# Reshaping a minibinder against profilin

A lone tyrosine lies on a strand of profilin from Caulochytrium protostelioides, in a site otherwise rich in charged side chains. This patch of strands and helices is the target of a 92-residue minibinder.

Target sequence: MNDLLNEGLLATKNIRHAAIVRRKDGAVKVMSPGNPFASKDFKMIEETFALADKTTPPTCGEPGFRFNDSKYTLVRCDDESIYAKNGKAGVVVTKTPQFYVAATYTTSMHASIAVEAVEKLSDYLRTKAAKSGS

Starting binder: DDEDDEIREFAAYLTNIDLLRNFLKFIARALASGPVDERALRAFRDSLDDEDDRLHFAFLYRKFRRFVRKYGRRGARRLYRRFRRLLRRLAR

Co-folded model of the target and the binder:
């Protein structure tokens, strides 16, 4: 788990903070050093995905997305991914069967590289969950 | 049916003809030669001028991967044909 976050996300140099969080209870399986991720962030993720499941296509930009004590505007969202931005900075959160993968990036980072790294890691986790069969 | 509903939902994110044309080129390659390698994905992403376009592409490609996961390569070919017909209508 720690190697996934380090090699898949932090090594890109385009992610400020990252966390892999168990969906069933919000337990943080691994996170970047100094990540301020808290239970309120988990609740925000859960609420946002619950709204995305009920709209097709989702009305992005409403509501806002509070994460790590900052406020973002949703720009893309569906039942598997949330992309939210504040200027050039942003947040990406993905949903897999067992985990959320959440990451922030700063104005000096490349949002598309950060987002693609999170999506790639999430596809890996989906593959591992399918092989487990349980 | 659920597949047709998902194709319609996917199509709602294809908001302009240039975006549709570019996305179709990319998924045609994926259907012809199997999974797109990291180099090809990076090259296509870097060809987009605008960061918002790059983010939108990442989102569309994830929806495509999900579609292939759920409906297989045959479903992905149906998606491709549906989007090709949409492109032809918009290009008239």
């Amino acid at each position: 788990m720690n190697d996934l976050l380090n090699e898949g996300l932090l090594a890109t140099k385009n992610i400020r903070h990252a966390a892999i969080v168990r969906r069933k209870d919000g337990a943080v399986k691994v996170m970047s050093p100094g990540n301020p991720f808290a239970s309120k962030d988990f609740k925000m993720i859960e609420e946002t995905f619950a709204l995305a499941d009920k709209t097709t296509p989702p009305t992005c930009g409403e509501p806002g997305f509070r994460f790590n004590d900052s406020k973002y505007t949703l720009v893309r969202c569906d039942d598997e991914s949330i992309y939210a931005k504040n200027g050039k900075a942003g947040v990406v959160v993905t949903k897999t069967p067992q985990f959320y993968v959440a990451a922030t990036y700063t104005t000096s980072m490349h949002a598309s590289i950060a987002v693609e790294a999170v999506e790639k890691l999430s596809d890996y986790l989906r593959t591992k969950a399918a092989k487990s069969g349980s | 049916d659920d597949e047709d509903d998902e194709i319609r939902e996917f199509a709602a994110y294809l908001t302009n003809i240039d975006l549709l044309r570019n996305f179709l080129k990319f998924i045609a390659r994926a259907l012809a030669s199997g999974p797109v390698d990291e180099r090809a994905l990076r090259a296509f992403r870097d060809s987009l001028d605008d960061e918002d376009d790059r983010l939108h592409f990442a989102f569309l490609y994830r929806k495509f991967r999900r579609f292939v996961r759920k409906y297989g390569r045959r479903g992905a070919r149906r998606l491709y044909r549906r989007f090709r017909r949409l492109l032809r209508r918009l290009a008239r």

All structures and binding changes here come from computer prediction, not from experiment. Each variant is built on and compared with the template, the best design so far. Profilin's residues are identified as such, and all others belong to the binder.

## 1. A12M and E38W

A12 in helix 1 grazes target P57, while E38 in helix 3 forms a salt bridge with target K120. Replacing both brings a predicted loss, and the binder cannot be placed reliably. Either the missing charge pair or the added bulk could be responsible.

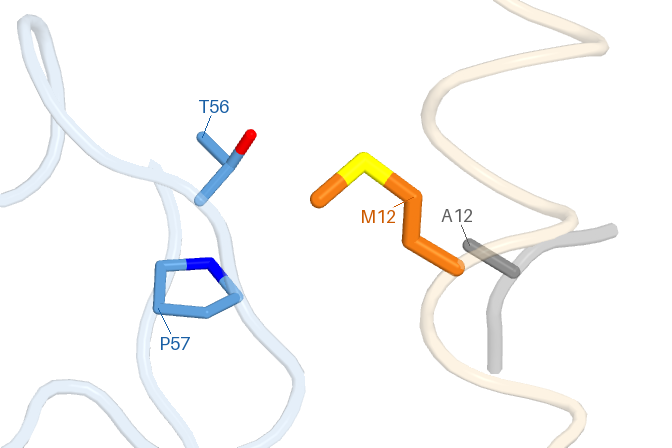
A12M, with the old side chain in gray, the new one in orange, and target T56 and P57 in blue. These views use one predicted model apiece and draw its polar contacts as dashes; the text goes by what most predictions agree on, which may be fewer bonds.

## 2. R65F

R65, on helix 4, pairs with target D123. With phenylalanine here, the design is predicted to bind far worse. Its position on profilin becomes uncertain, plausibly because a nonpolar ring cannot replace arginine as a partner for the carboxylate.

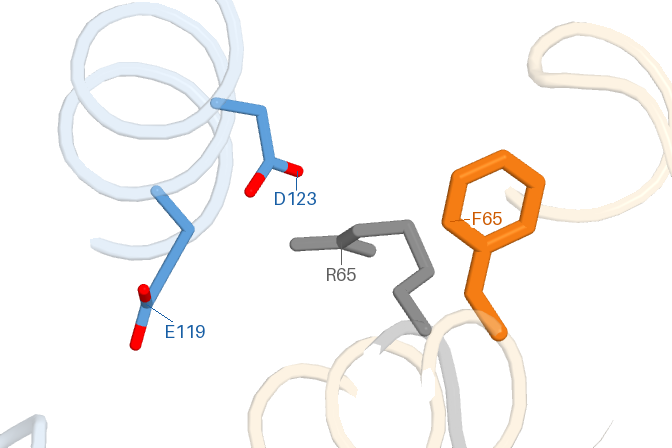
R65F beside target E119 and D123.

## 3. Y13L and R65Q

Y13 in helix 1 rests against target P57, and R65 bridges to target D123. The result is a predicted loss. L13 finds no lasting contact, and Q65 only brushes D123. R62 turns toward that aspartate and leaves target D78 and S81, hinting that D123 favors a positive neighbor, though either replacement could contribute.

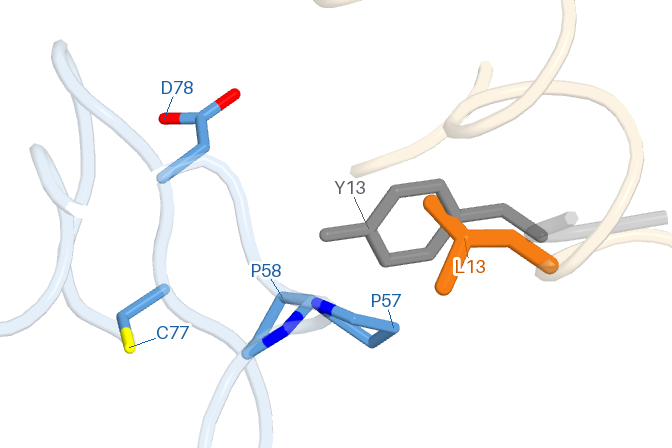
Y13L with target P57, P58, C77 and D78.

## 4. A12F and R62M

A12 lies at the edge of target P57. R62, in helix 4, makes salt bridges with target D78, E80 and E119 and a hydrogen bond to target S81. The pair produces a large predicted loss, with no dependable model of the complex. Removing that polar network and crowding position 12 are both possible causes.

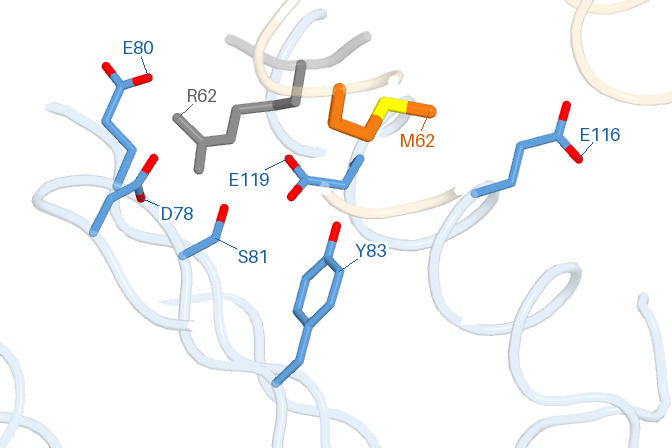
R62M among target D78, E80, S81 and E119.

## 5. H56T

H56 in helix 4 lies against target R76 and hydrogen-bonds to it. The threonine variant is predicted to bind worse. Both interactions survive, while Y13 gains contact with R76 and E51 stops packing against target A111. These shifts do not clearly explain the loss.

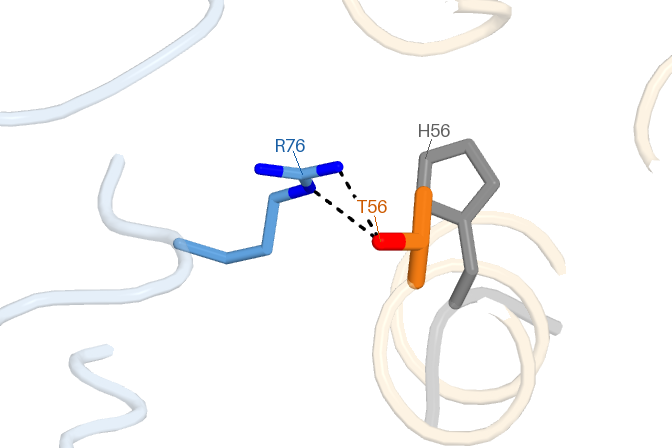
H56T next to target R76.

## 6. R62H

Histidine replaces the arginine that reaches target D78, E80, S81 and E119. Predicted binding is about the same, so the template stays. H62 hydrogen-bonds to target E116 and still touches E119, while R66 picks up the bond to S81. The arginine's network appears replaceable, perhaps because a neighbor can cover part of it.

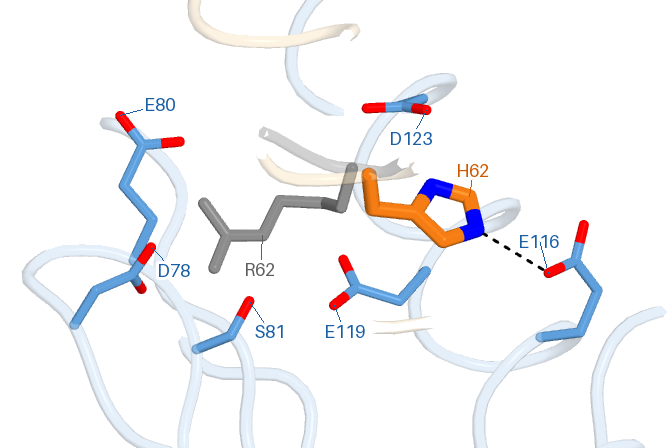
R62H with target D78, E80, S81, E116 and E119.

## 7. E51Y

E51 in helix 4 hydrogen-bonds to the backbone of target A111 and S112, and to the serine's side chain. Tyrosine causes a large predicted loss, leaving the binder's placement unresolved. A carboxylate suits exposed backbone NH groups, and a bulky phenol probably cannot reproduce that fit.

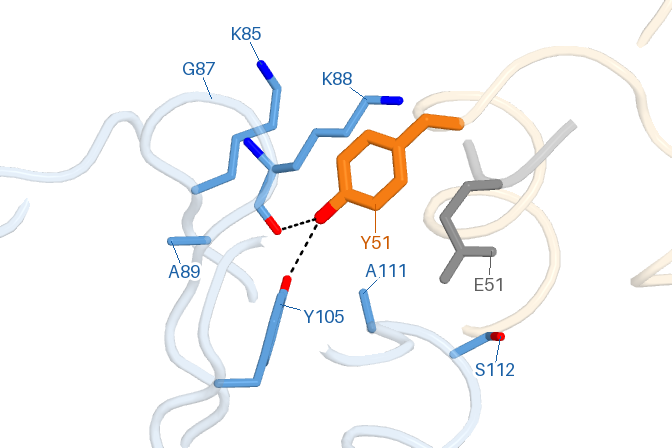
E51Y near target K85, Y105, A111 and S112.

## 8. K63G

K63 in helix 4 forms a salt bridge with target D78. Removing the side chain leaves predicted binding essentially unchanged, and the replacement is not kept. G63 has no stable partner, but new contacts elsewhere, including a bridge from E9 to target R76, may compensate.

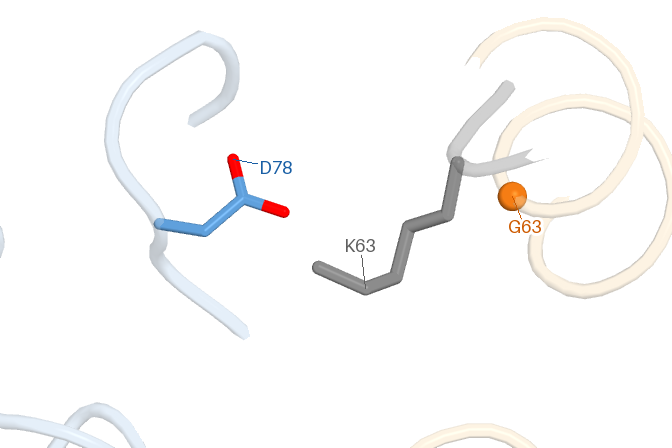
K63G opposite target D78.

## 9. E51Y and R69D

E51 holds target A111 and S112, while R69 in helix 4 pairs with target E80 and sits near the like charge of target R126. This variant is predicted to bind far worse and yields no trustworthy arrangement. E51Y alone already gives a large loss, so little can be learned about R69D.

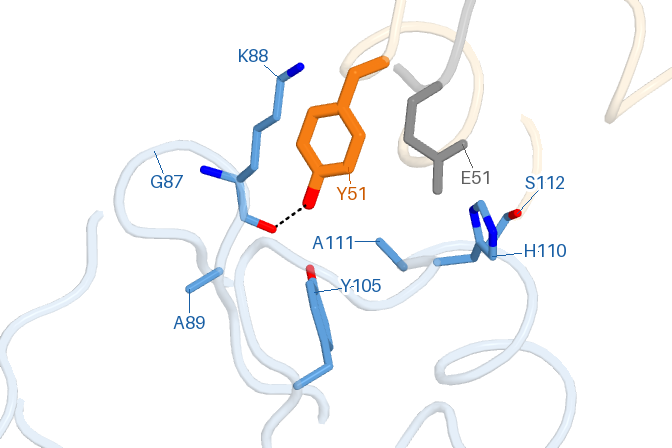
E51Y with target Y105, H110, A111 and S112.

## 10. R62F

The template still has R62 bridging target D78, E80 and E119. Phenylalanine delivers a predicted gain, and R62F enters the template.

The ring lies against target E116, E119 and K120, while R66 takes up bonds to target S81 and E119. Charged residues have nonpolar stems, and these seem to offer a shelf for the ring. Histidine, smaller and more polar, may use that shelf less well. Methionine appears only alongside A12F, so it cannot be judged separately.

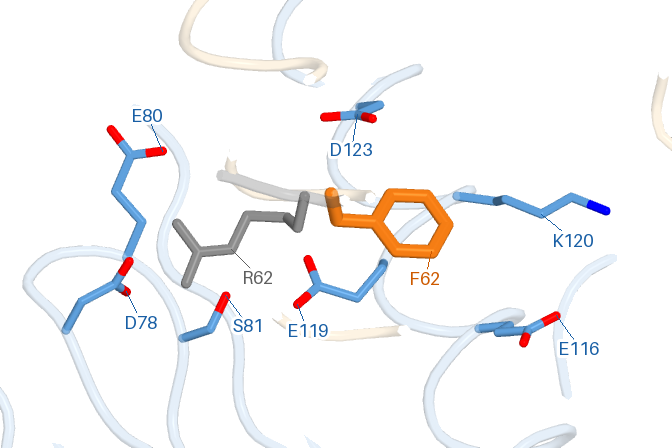
R62F among target D78, E80, E116, E119 and K120.

## 11. D52N

D52 in helix 4 pairs with target K85. Its neutral amide counterpart makes no appreciable difference to predicted binding and is not adopted. N52 hydrogen-bonds to the same lysine, suggesting that a polar contact suffices.

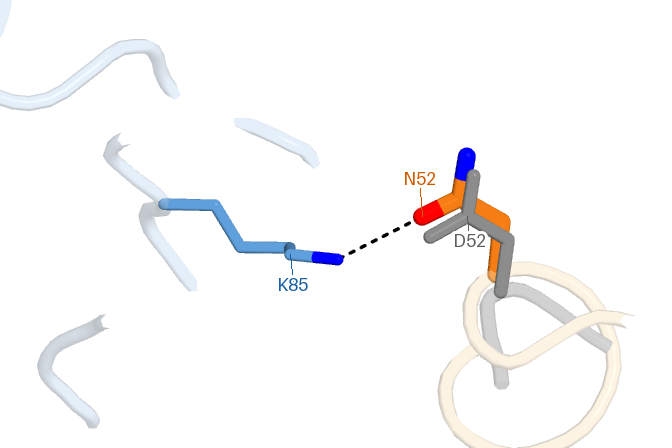
D52N beside target K85.

## 12. F59P

F59, midway along helix 4, nestles among target R76, C77, D78, S81 and the site's tyrosine, Y83, to which its backbone also hydrogen-bonds. A large predicted loss follows, and the complex cannot be modelled with confidence. Proline removes the aromatic surface and probably distorts the main binding helix too.

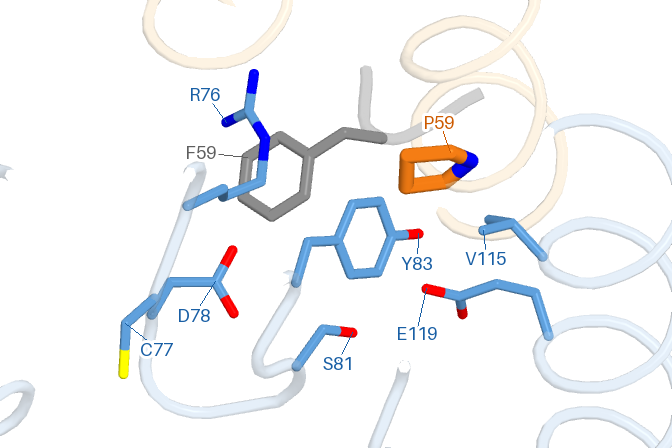
F59P with target R76, C77, D78, S81 and Y83.

## 13. Y13R and A58I

In the current template, Y13 hydrogen-bonds to the backbone of target C77, and A58 in helix 4 only skims target Y83, V115 and E116. The variant is predicted to bind better, and both replacements are carried forward.

R13 preserves the backbone bond, while I58 settles against target S112 and E116. Nearby, E51 pairs with target K85 and D52 switches to target R76. Filling the space beside alanine is a reasonable explanation, but neither replacement is tested alone.

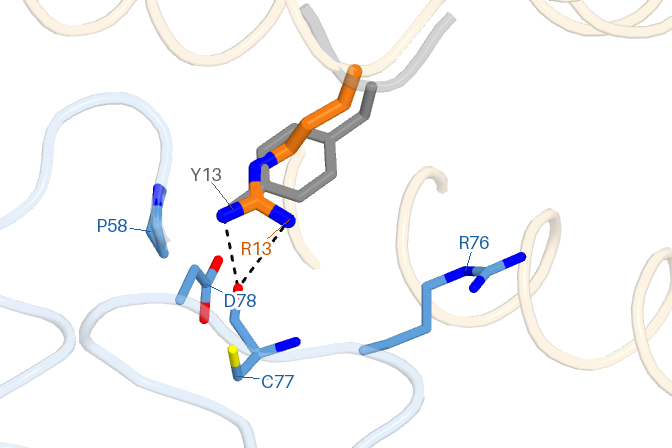
Y13R near target P58, R76, C77 and D78.

## 14. R45Y and F59W

R45 in helix 3 touches target S112 and bridges to target E116, while F59 sits against the strands around target Y83. Together the replacements give a predicted loss. Y45 hydrogen-bonds to S112, leaving R42 to pair with E116, and W59 lacks phenylalanine's contacts with target C77 and S81. The larger ring may fit poorly, though losing the charge at 45 could also matter.

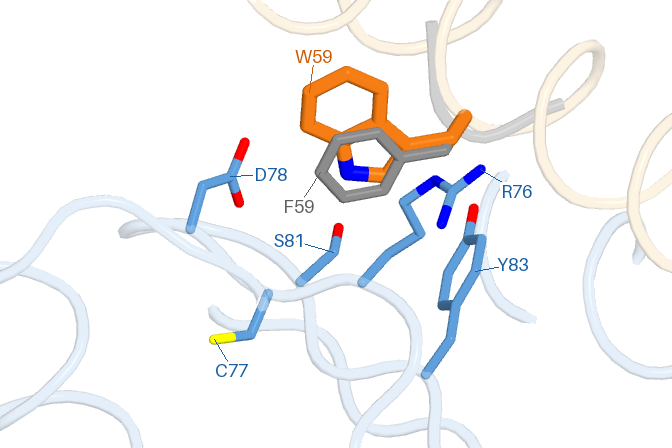
F59W amid target R76, C77, D78, S81 and Y83.

## 15. D46N

D46 in helix 3 has no persistent contact with profilin. Predicted binding holds level with asparagine, and the template is unchanged. N46 makes no lasting contact either, consistent with a position outside the interface.

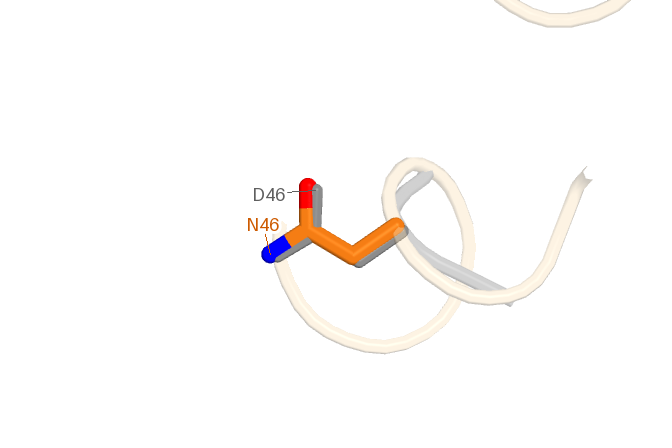
D46N, with no target residue close enough to draw.

## 16. K63Y

Tyrosine replaces the lysine paired with target D78. The design is predicted to bind worse. Y63 scarcely reaches D78, and I58 loses contact with target S112. Since glycine is tolerated here in an earlier template, awkward bulk seems a likelier cause than the missing salt bridge alone.

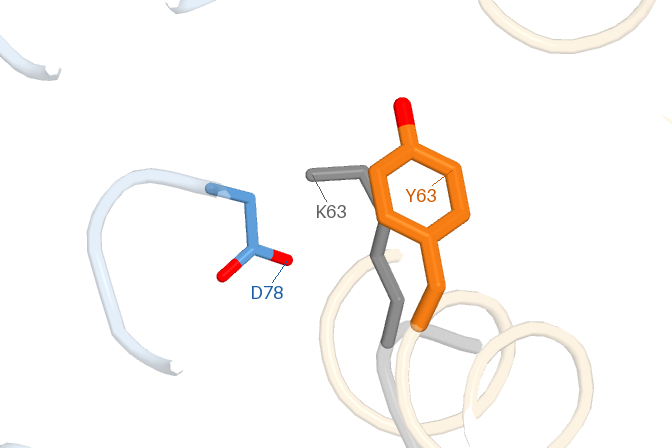
K63Y next to target D78.

## 17. R13Q

R13 donates a hydrogen bond to the backbone of target C77. Glutamine is predicted to bind about equally well, so arginine stays. Q13 only brushes target P58, C77 and D78, which suggests that the bond is dispensable. That points indirectly to A58I as the more useful half of variant 13.

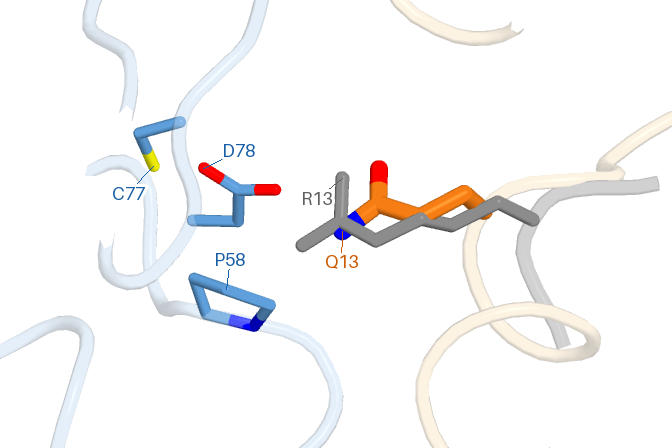
R13Q with target P58, C77 and D78.

## 18. D1N, D46N and L90M

D1 at the amino terminus, D46 in helix 3 and L90 in helix 5 all lack stable contact with profilin. The combination is a predicted gain and becomes the template. None of the new side chains engages the target, so contacts do not explain the result. D46N alone is neutral, and the individual contributions here remain unknown.

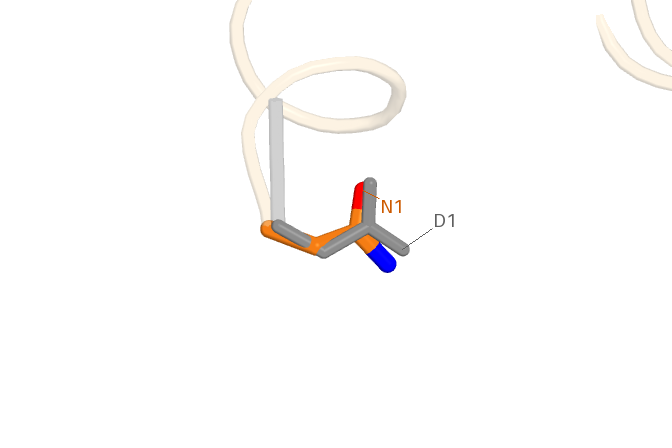
D1N, with no target residue within drawing range.

## 19. R65K

R65 still forms its salt bridge with target D123. Lysine brings neither a predicted gain nor a loss and is not retained. K65 keeps the bridge, which, set against the phenylalanine result, suggests that positive charge matters more here than arginine's shape.

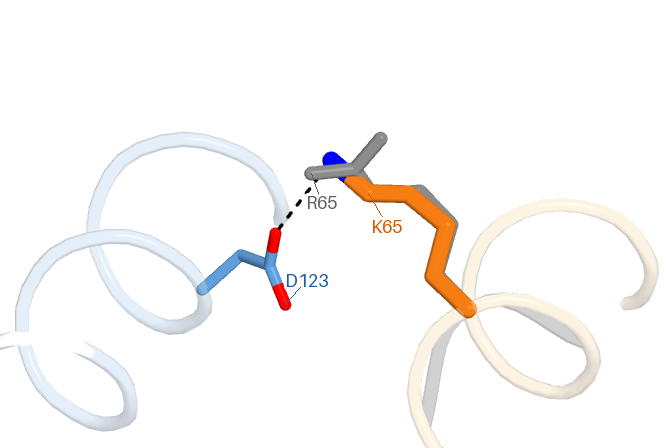
R65K beside target D123.

## The resulting design

The best design is variant 18, carrying D1N, Y13R, D46N, A58I, R62F and L90M. It is predicted to bind far better than the starting binder, and its interface is modelled with confidence.

Final binder: NDEDDEIREFAARLTNIDLLRNFLKFIARALASGPVDERALRAFRNSLDDEDDRLHFIFLYFKFRRFVRKYGRRGARRLYRRFRRLLRRMAR

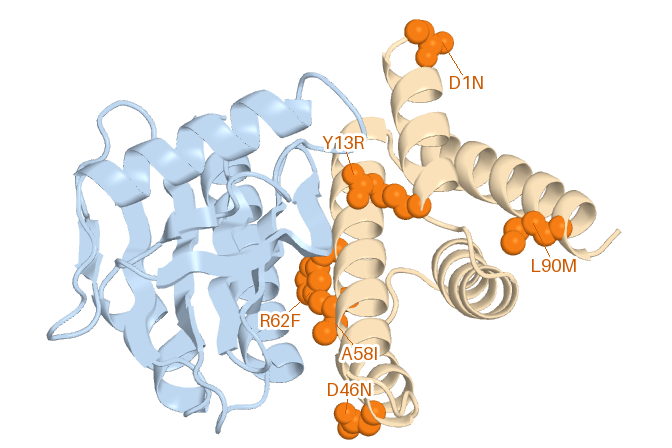
The final complex, with profilin in pale blue, the binder in pale orange, and side chains that differ from the start as orange spheres.

## What this profilin wants from a binder

The predictions favor an interface carried by helix 4, with a nonpolar center. F59 covers the strands around target Y83, L55 and I58 meet the helix around target S112, and F62 rests along target E116, E119, K120 and D123. Even on this charged surface, phenylalanine is favored over arginine at 62.

Around that center, the models favor glutamate at 51 near target K85 and A111, histidine over threonine at 56 against target R76, and arginine or lysine at 65 for target D123. R66 and R69 also meet the target's acidic patch, while E38 and R45 pair with target K120 and E116, respectively, though none of these is tested alone. Positions 13 and 52 accept neutral amides.

The replacements to avoid, according to the predictions, are tyrosine at 51 or 63, phenylalanine at 65 and proline at 59. Tryptophan at 59 is also suspect, although it appears only in a paired replacement.